Side-chain changes in a nanobody against a HAD family hydrolase

The target is a HAD family hydrolase from Pseudonocardiaceae: MNSAVLLDVGGVLLMPNPAIMSRAIVGIFGRPAAVEFDRAHYLAVAATDAIGYFDRDVYRRTYARSLGVPAEYENDVVANMTRVFTGFDWTRVALGAVRGLRRLVATGVSVGIVSNSTGTVAGMLAGGGVCQVGDGPLCRVETIVDSGAVGVEKPDPEIFRIALDAMGVPATGTVYVGDTARIDVDGARRAGLRPLHFVPLNNCPDPAGDHEHVTSLDEVVELVVDG

The starting nanobody, numbered sequentially along its chain, is: DVQLVESGGGLVQPGGSLRLSCAASGDIFSIYMMGWYRQAPGKQRELVATITSGGTTHYADSVKGRFTISRDNAKNTVYLQMNSLRPEDTAVYYCNARILMPFGPSEHYWGQGTLVTVSS

Folding the sequences together gives this model.
Amino acid sequence: MNSAVLLDVGGVLLMPNPAIMSRAIVGIFGRPAAVEFDRAHYLAVAATDAIGYFDRDVYRRTYARSLGVPAEYENDVVANMTRVFTGFDWTRVALGAVRGLRRLVATGVSVGIVSNSTGTVAGMLAGGGVCQVGDGPLCRVETIVDSGAVGVEKPDPEIFRIALDAMGVPATGTVYVGDTARIDVDGARRAGLRPLHFVPLNNCPDPAGDHEHVTSLDEVVELVVDG
Amino acid sequence: DVQLVESGGGLVQPGGSLRLSCAASGDIFSIYMMGWYRQAPGKQRELVATITSGGTTHYADSVKGRFTISRDNAKNTVYLQMNSLRPEDTAVYYCNARILMPFGPSEHYWGQGTLVTVSS
């Protein structure tokens, strides 16, 4: 079956750089592995999703607690995160992202990218070795739609229509994979897409939710092949 | 931090035209995505038009072909030219500036609004 897939970038293909985030804990707390920072990120995202909007303080405090930072140092670590992470340090390729993306493209489905960003996401993905539009050494995707380039952002359904038009595919039969319920799931649903909530920790904050969940890009591949 | 001042609203007959202006503070205007939103009584605020720092525009379907957004980076000003106005365009129009972040929410700044009334 020929299906199309649109992918989010943050939390799906790219992650915050653990080296940057580790500077917030130097001299206060041990040296967690990169996967511990990944885990902290997903817990923090779920916490902000649960309150219905992104709250920078909720994100940072949840992140610090998830790393195991003792309560007496939480304010210091949050202040350090404010100083060291400027929001532009998404340079870690998510574990399994390149392999999963190659598997997805190998199924023959059309793959596109939809991201809320600053107009630079195509360069970030290419620089990280993840994907490019058109011919080249990296995994090929059909389009990369960046809100900073097109002037509209998720959850507005129009950003998804821009991607669908660029790929020449209908909303019906197109899957969108994103890591937030309010931004990605609601936006995709309003655009007529099939939303898949990307929750590697299986920690959706809406456990009674009326949407599908995946914990990896491998699961996205299986869903696209079966459906 | 960022201050936005709208002007140009008023009363106009159906089929008429108005041009809204929004003056923004500071020379960081050139990096902002600018936009116009509107809110009619009893309704939610809705997007009318946006323009990126690079000049790419987007319009709500209800205004395509009638409204034009533009920006003058030298004057730190964004404009909304509204032609062929209809009674359903009656609303308070808000200027919006947003700083985009990679994979995070934009920070939005709003003006106080300017009233547009389209009525015989």

Every structure and outcome described here comes from computation, and none from experiment.

The first design makes Met101Phe and Pro102Gly in CDR3, and predicted affinity moves sharply upward. Met101 lay against the target's Gly87, whereas Phe101 meets Arg56. Gly102 trades proline's contacts with target Gly87, Phe88 and Thr118 for a backbone hydrogen bond to Gly87, plausibly helped by glycine's flexibility and free amide hydrogen. The binder's Phe103 loses its backbone bond to Asn116, but Tyr32 in CDR1 gains a hydrogen bond to Ser147. Both changes are kept, and this design becomes the incumbent, the best so far.

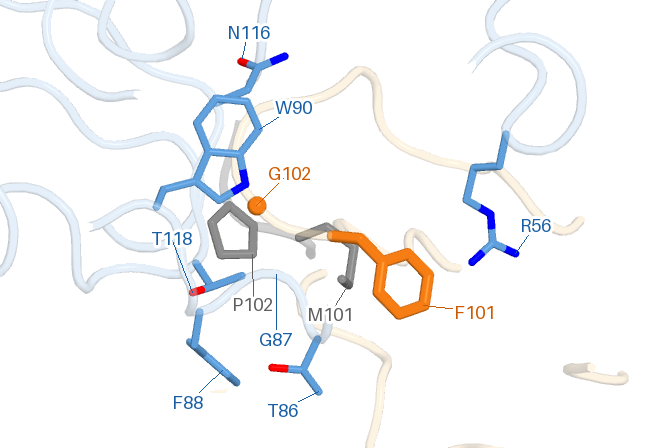
Met101Phe and Pro102Gly near target Arg56, Gly87 and Thr118, with old side chains gray, new ones orange and target residues blue. The close-ups each come from a single predicted structure, whose polar contacts are dashed; the text goes by what most predictions agree on, which may be fewer bonds.

With Phe101Ala, Gly102Leu and Ser106Phe, binding is expected to fall far below the incumbent's. The variant has no reliable placement on the target, so we can only reason from the old contacts. Alanine removes the ring that met target Arg56, leucine adds bulk beside Gly87, and phenylalanine cannot replace serine's hydrogen bond to Glu153. The incumbent stays.

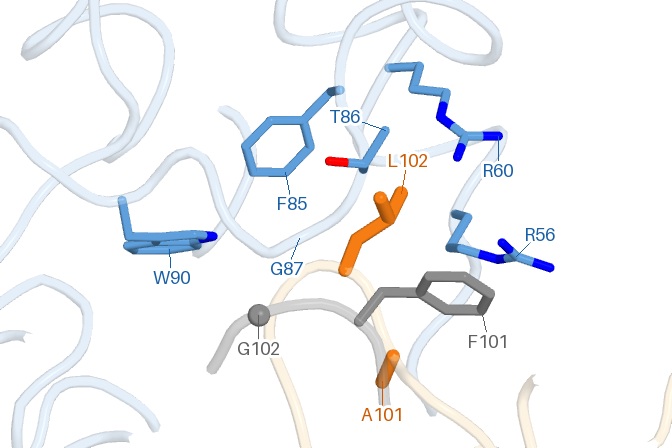
Gly102Leu and Phe101Ala, overlaid on the incumbent's pose, near target Arg56, Gly87 and Trp90.

Introduced into the incumbent, Met33Ser and Gly102Val give a predicted affinity that is badly compromised. Met33 in CDR1 covered the target's Gly151 and Val152, while the shorter serine holds no lasting contact. Val102 reaches Trp90, Thr118 and Met124 but lacks the backbone bond to Gly87. The binder shifts, and its Tyr32 lets go of Ser147 and Thr118, so the new contacts apparently fail to repay the losses.

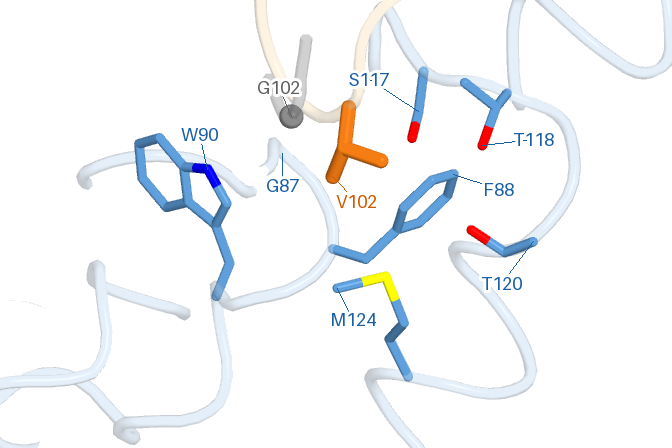
Gly102Val among target Gly87, Trp90, Thr118 and Met124.

The variant with Gly102Thr and Pro105Ala probably binds about as well as the incumbent. Thr102 exchanges the bond to target Gly87 for contact with Phe54 and Trp90, and Ala105 keeps proline's contact with Phe54 while losing Ile183. Glycine is therefore not the only workable residue at 102, although neither change is carried forward.

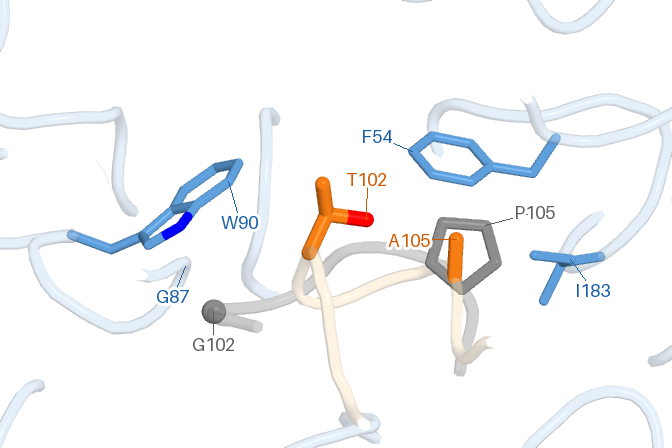
Gly102Thr and Pro105Ala with target Phe54, Gly87, Trp90 and Ile183.

Under Leu100Val and Phe103Leu, modelled affinity moves downward. Leu100 spanned the target's Asn116, Ser117 and Thr118, but valine, one carbon shorter, reaches only Ser117. Leu103 still occupies the largely nonpolar pocket of Val9, Gly10, Trp90 and Met124, giving up only Ser117. The binder's Tyr32 again loses Ser147 and Thr118, suggesting that Leu100 may help support it. The incumbent remains.

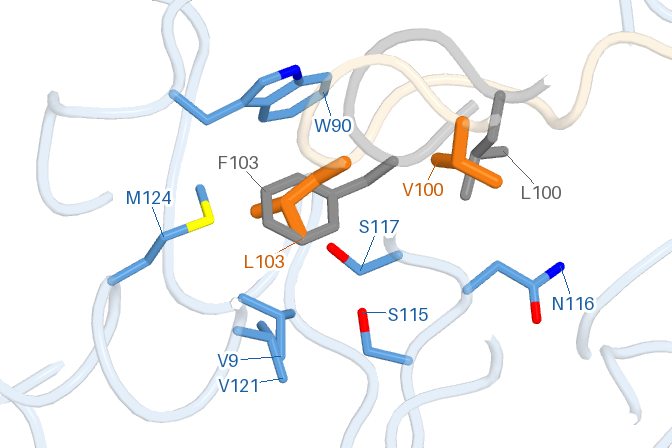
Phe103Leu and Leu100Val near target Val9, Trp90, Ser117 and Met124.

Once Tyr32Phe and Leu100Phe are considered, binding is expected to decrease steeply. No dependable complex emerges. Tyr32 made hydrogen bonds to the target's Ser147 and Glu153, and phenylalanine lacks the hydroxyl for such bonds. A rigid ring at 100 may also fit poorly against the target's Asn116 to Thr118 loop. Either change could be responsible.

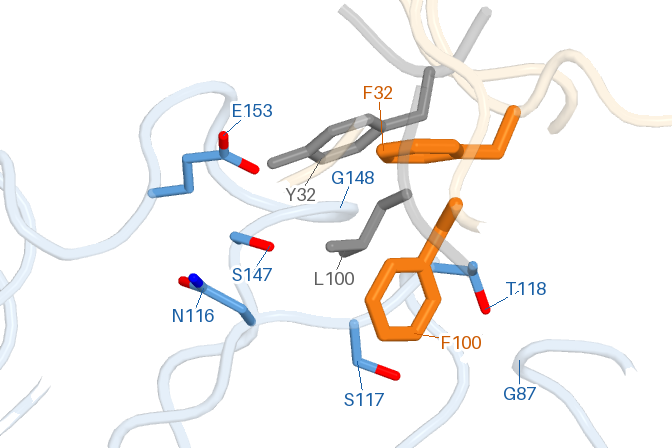
Leu100Phe and Tyr32Phe beside target Asn116, Thr118, Ser147 and Glu153.

Together, Tyr32Arg, Gly102Tyr and Phe103Arg leave predicted affinity severely reduced. The binder's position is again uncertain. Judging from the incumbent, arginine at 103 would bring charge into the target's nonpolar pocket, tyrosine at 102 could crowd Gly87, and arginine at 32 would replace a well-seated ring.

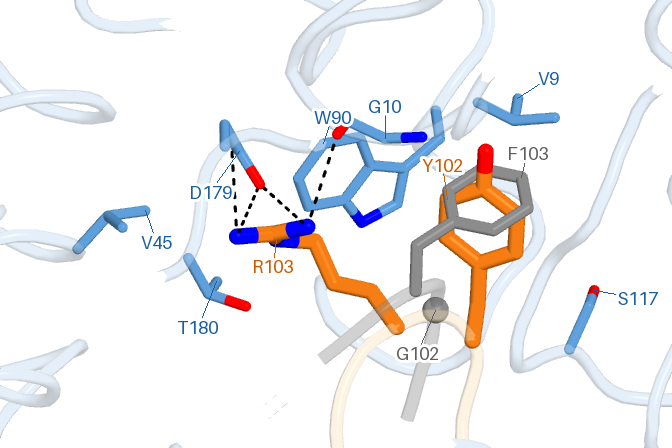
Phe103Arg and Gly102Tyr near target Val9, Trp90 and Asp179.

The design with Thr56Asn and Arg98Tyr probably binds far worse than the incumbent. It too finds no trustworthy orientation. Thr56 in CDR2 touched the target's Val150 and hydrogen-bonded to the backbone of Ala149, while Arg98 in CDR3 formed a salt bridge with Glu153. Neutral tyrosine cannot supply that charge pairing, a plausible cause of the loss, though the asparagine may contribute.

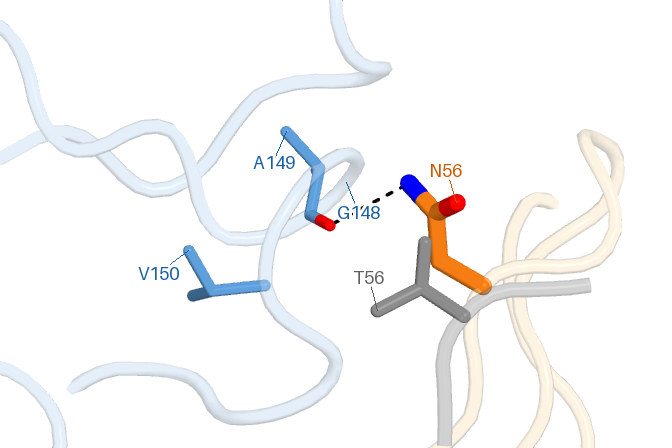
Thr56Asn beside target Gly148, Ala149 and Val150.

Under Thr56Val, Phe103Leu and Pro105Gly, computed affinity rises. Val56 gives up the bond to target Ala149 but keeps a nonpolar contact with Val150. Leu103 stays in the pocket without Ser117 and Val121, and Gly105 only grazes Phe54. These are all reductions, so the gain may come from a resettled CDR3: the binder's Phe101 now reaches Tyr59 and its Glu107 meets Phe54, albeit near the like-charged Asp55. All three changes enter the new incumbent. Notice that Phe103Leu earlier accompanied a predicted loss, which makes Leu100Val the likelier cause there.

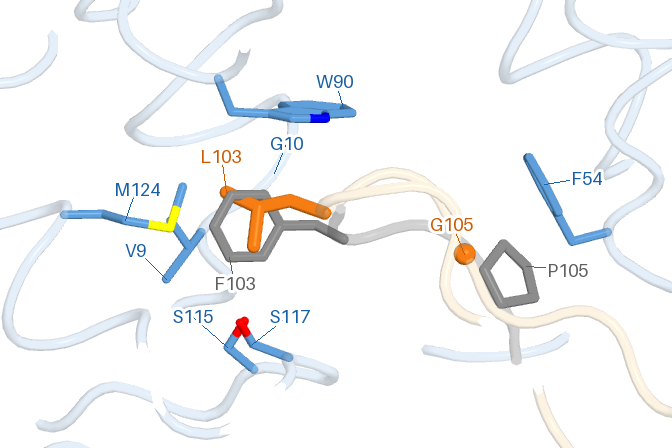
Phe103Leu and Pro105Gly with target Val9, Phe54, Trp90 and Met124.

With Ile99Asn and Glu107Leu in CDR3, binding is expected to drop well below that of the new incumbent. Ile99 only brushed the target's Arg56, and asparagine makes no stable contact. Leu107 remains against Phe54 and Arg56 but forfeits both the salt bridge and the hydrogen bond to Arg56's backbone. The binder's Tyr32 also loses its bond to Ser147. Relieving the repulsion from Asp55 seems insufficient compensation.

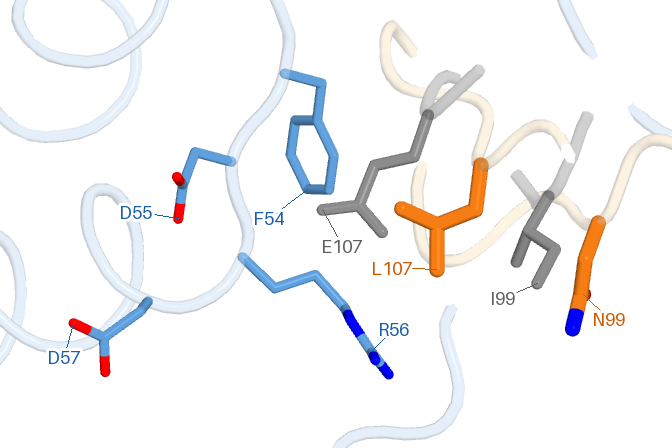
Glu107Leu and Ile99Asn near target Phe54, Asp55 and Arg56.

Placed in the incumbent, Ile99Phe and Gly105Lys give a much poorer predicted affinity. Locally both look attractive: Phe99 leans more fully on the target's Arg56, and Lys105 reaches Val45 and forms a salt bridge with Asp179. However, the binder moves, and its Tyr32 loses Thr118, Ser147 and Gly148. The added bulk may win new contacts by displacing established ones.

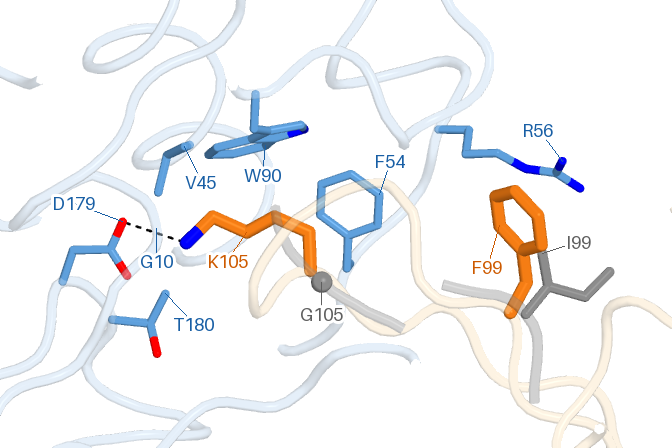
Gly105Lys and Ile99Phe with target Val45, Phe54, Arg56 and Asp179.

The variant with Val56Thr and His58Tyr, both in CDR2, probably binds about equally to the incumbent. Thr56 adds target Ala149 to the existing Val150 contact, and Tyr58 covers Gly151, Val152 and Glu158 just as histidine did. Similar shapes seem to serve similarly here, and the incumbent is retained.

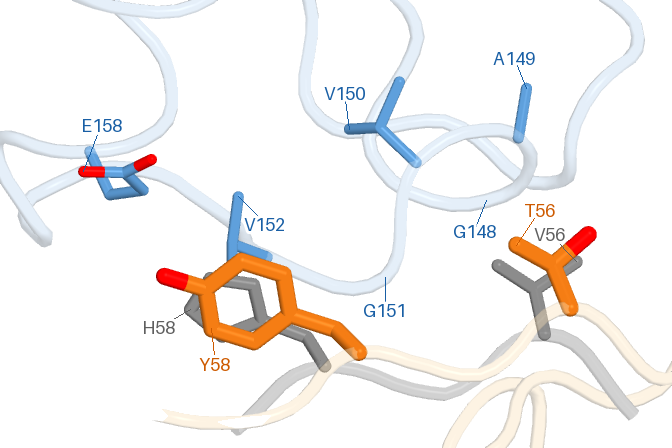
His58Tyr and Val56Thr near target Ala149, Val150, Val152 and Glu158.

Under Val56Thr, His58Tyr and Gly104Pro, predicted affinity declines. The first two changes were neutral as a pair, which points to the proline. Gly104 scarcely met the target's Phe54 and Trp90, whereas Pro104 rests on Phe54 and Tyr59. The binder's Leu103 also moves toward these residues, and its Phe101 loses Phe54, Tyr59 and Phe85. Proline's constrained backbone probably reshapes the loop at that ring's expense.

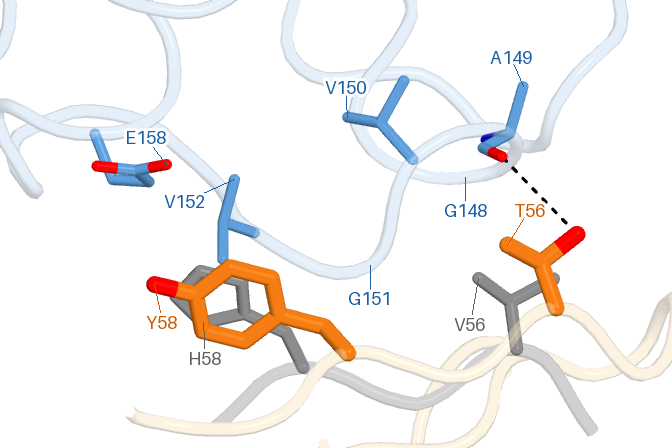
His58Tyr and Val56Thr with target Gly148, Ala149, Gly151 and Glu158.

Once Leu100Ser and Leu103Phe are made, binding is expected to weaken greatly relative to the incumbent. The complex cannot be placed with any certainty. Phenylalanine occupied the target's pocket in earlier incumbents, so suspicion falls mainly on serine, which is probably too small and polar to cover Asn116 to Thr118 as leucine did.

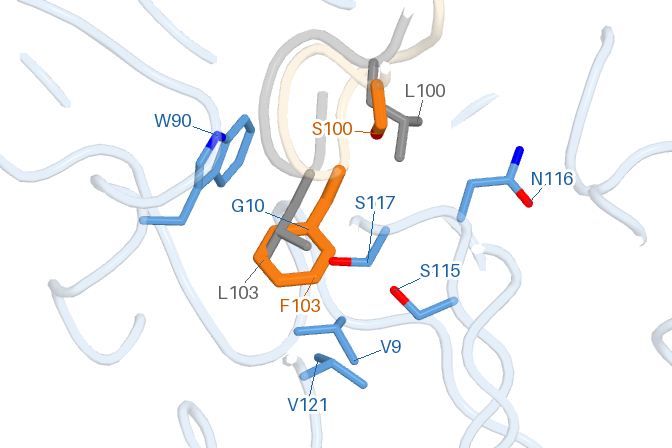
Leu103Phe and Leu100Ser near target Val9, Trp90, Asn116 and Ser117.

With Phe101Tyr and Gly104Val, the binder has an improved predicted affinity. Tyr101 keeps the ring's contacts with target Phe54, Arg56, Tyr59 and Phe85 and adds Arg60 and Gly87. Val104 settles against Phe54, Tyr59 and Trp90, while the binder's Leu103 loses Leu14. Valine seems to fill this aromatic corner without dislodging residue 101 as proline did. Both changes are kept, and their separate contributions are unknown.

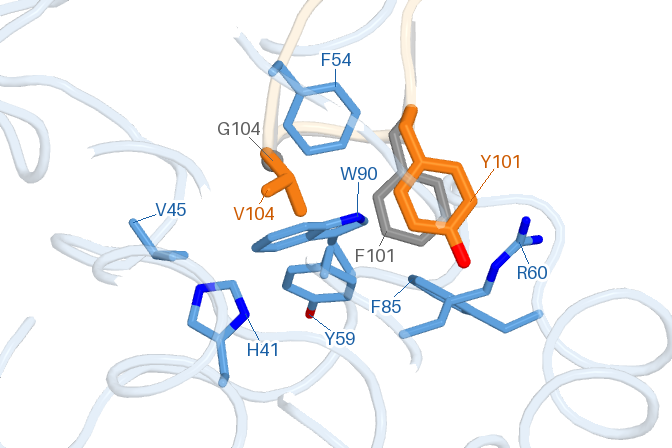
Phe101Tyr and Gly104Val among target Phe54, Tyr59, Arg60 and Trp90.

This incumbent is the best design overall, with a confidently modelled interface and far stronger predicted binding than the start. It carries Thr56Val, Met101Tyr, Pro102Gly, Phe103Leu, Gly104Val and Pro105Gly: DVQLVESGGGLVQPGGSLRLSCAASGDIFSIYMMGWYRQAPGKQRELVATITSGGVTHYADSVKGRFTISRDNAKNTVYLQMNSLRPEDTAVYYCNARILYGLVGSEHYWGQGTLVTVSS

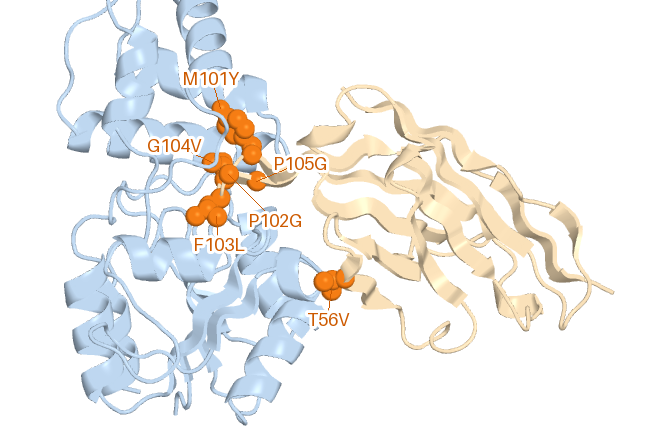
The final complex, with the target pale blue, the binder pale orange and side chains that differ from the start as orange spheres.

The predictions favor a binder whose CDR3 fits the target's nonpolar and aromatic surfaces closely. It has leucine at 100 along Asn116 to Thr118, an aromatic ring at 101 against Arg56 and Tyr59, leucine or phenylalanine at 103 in the Val9 and Trp90 pocket, and valine at 104 beside Phe54. Glycine suits 102 and 105, with threonine and alanine respectively tolerated as a pair.

Around this core, the predictions favor keeping the binder's Tyr32 bonded to Ser147, Met33 over Gly151 and Val152, Arg98 and Ser106 paired with Glu153, and Glu107 paired with Arg56. Binder positions 56 and 58 accept some conservative exchange. The changes to avoid, mostly inferred from combinations, are resizing Leu100, adding large side chains at 102 or 105, putting charge at 103 or proline at 104, removing either salt bridge, and anything that pulls Tyr32 from the target.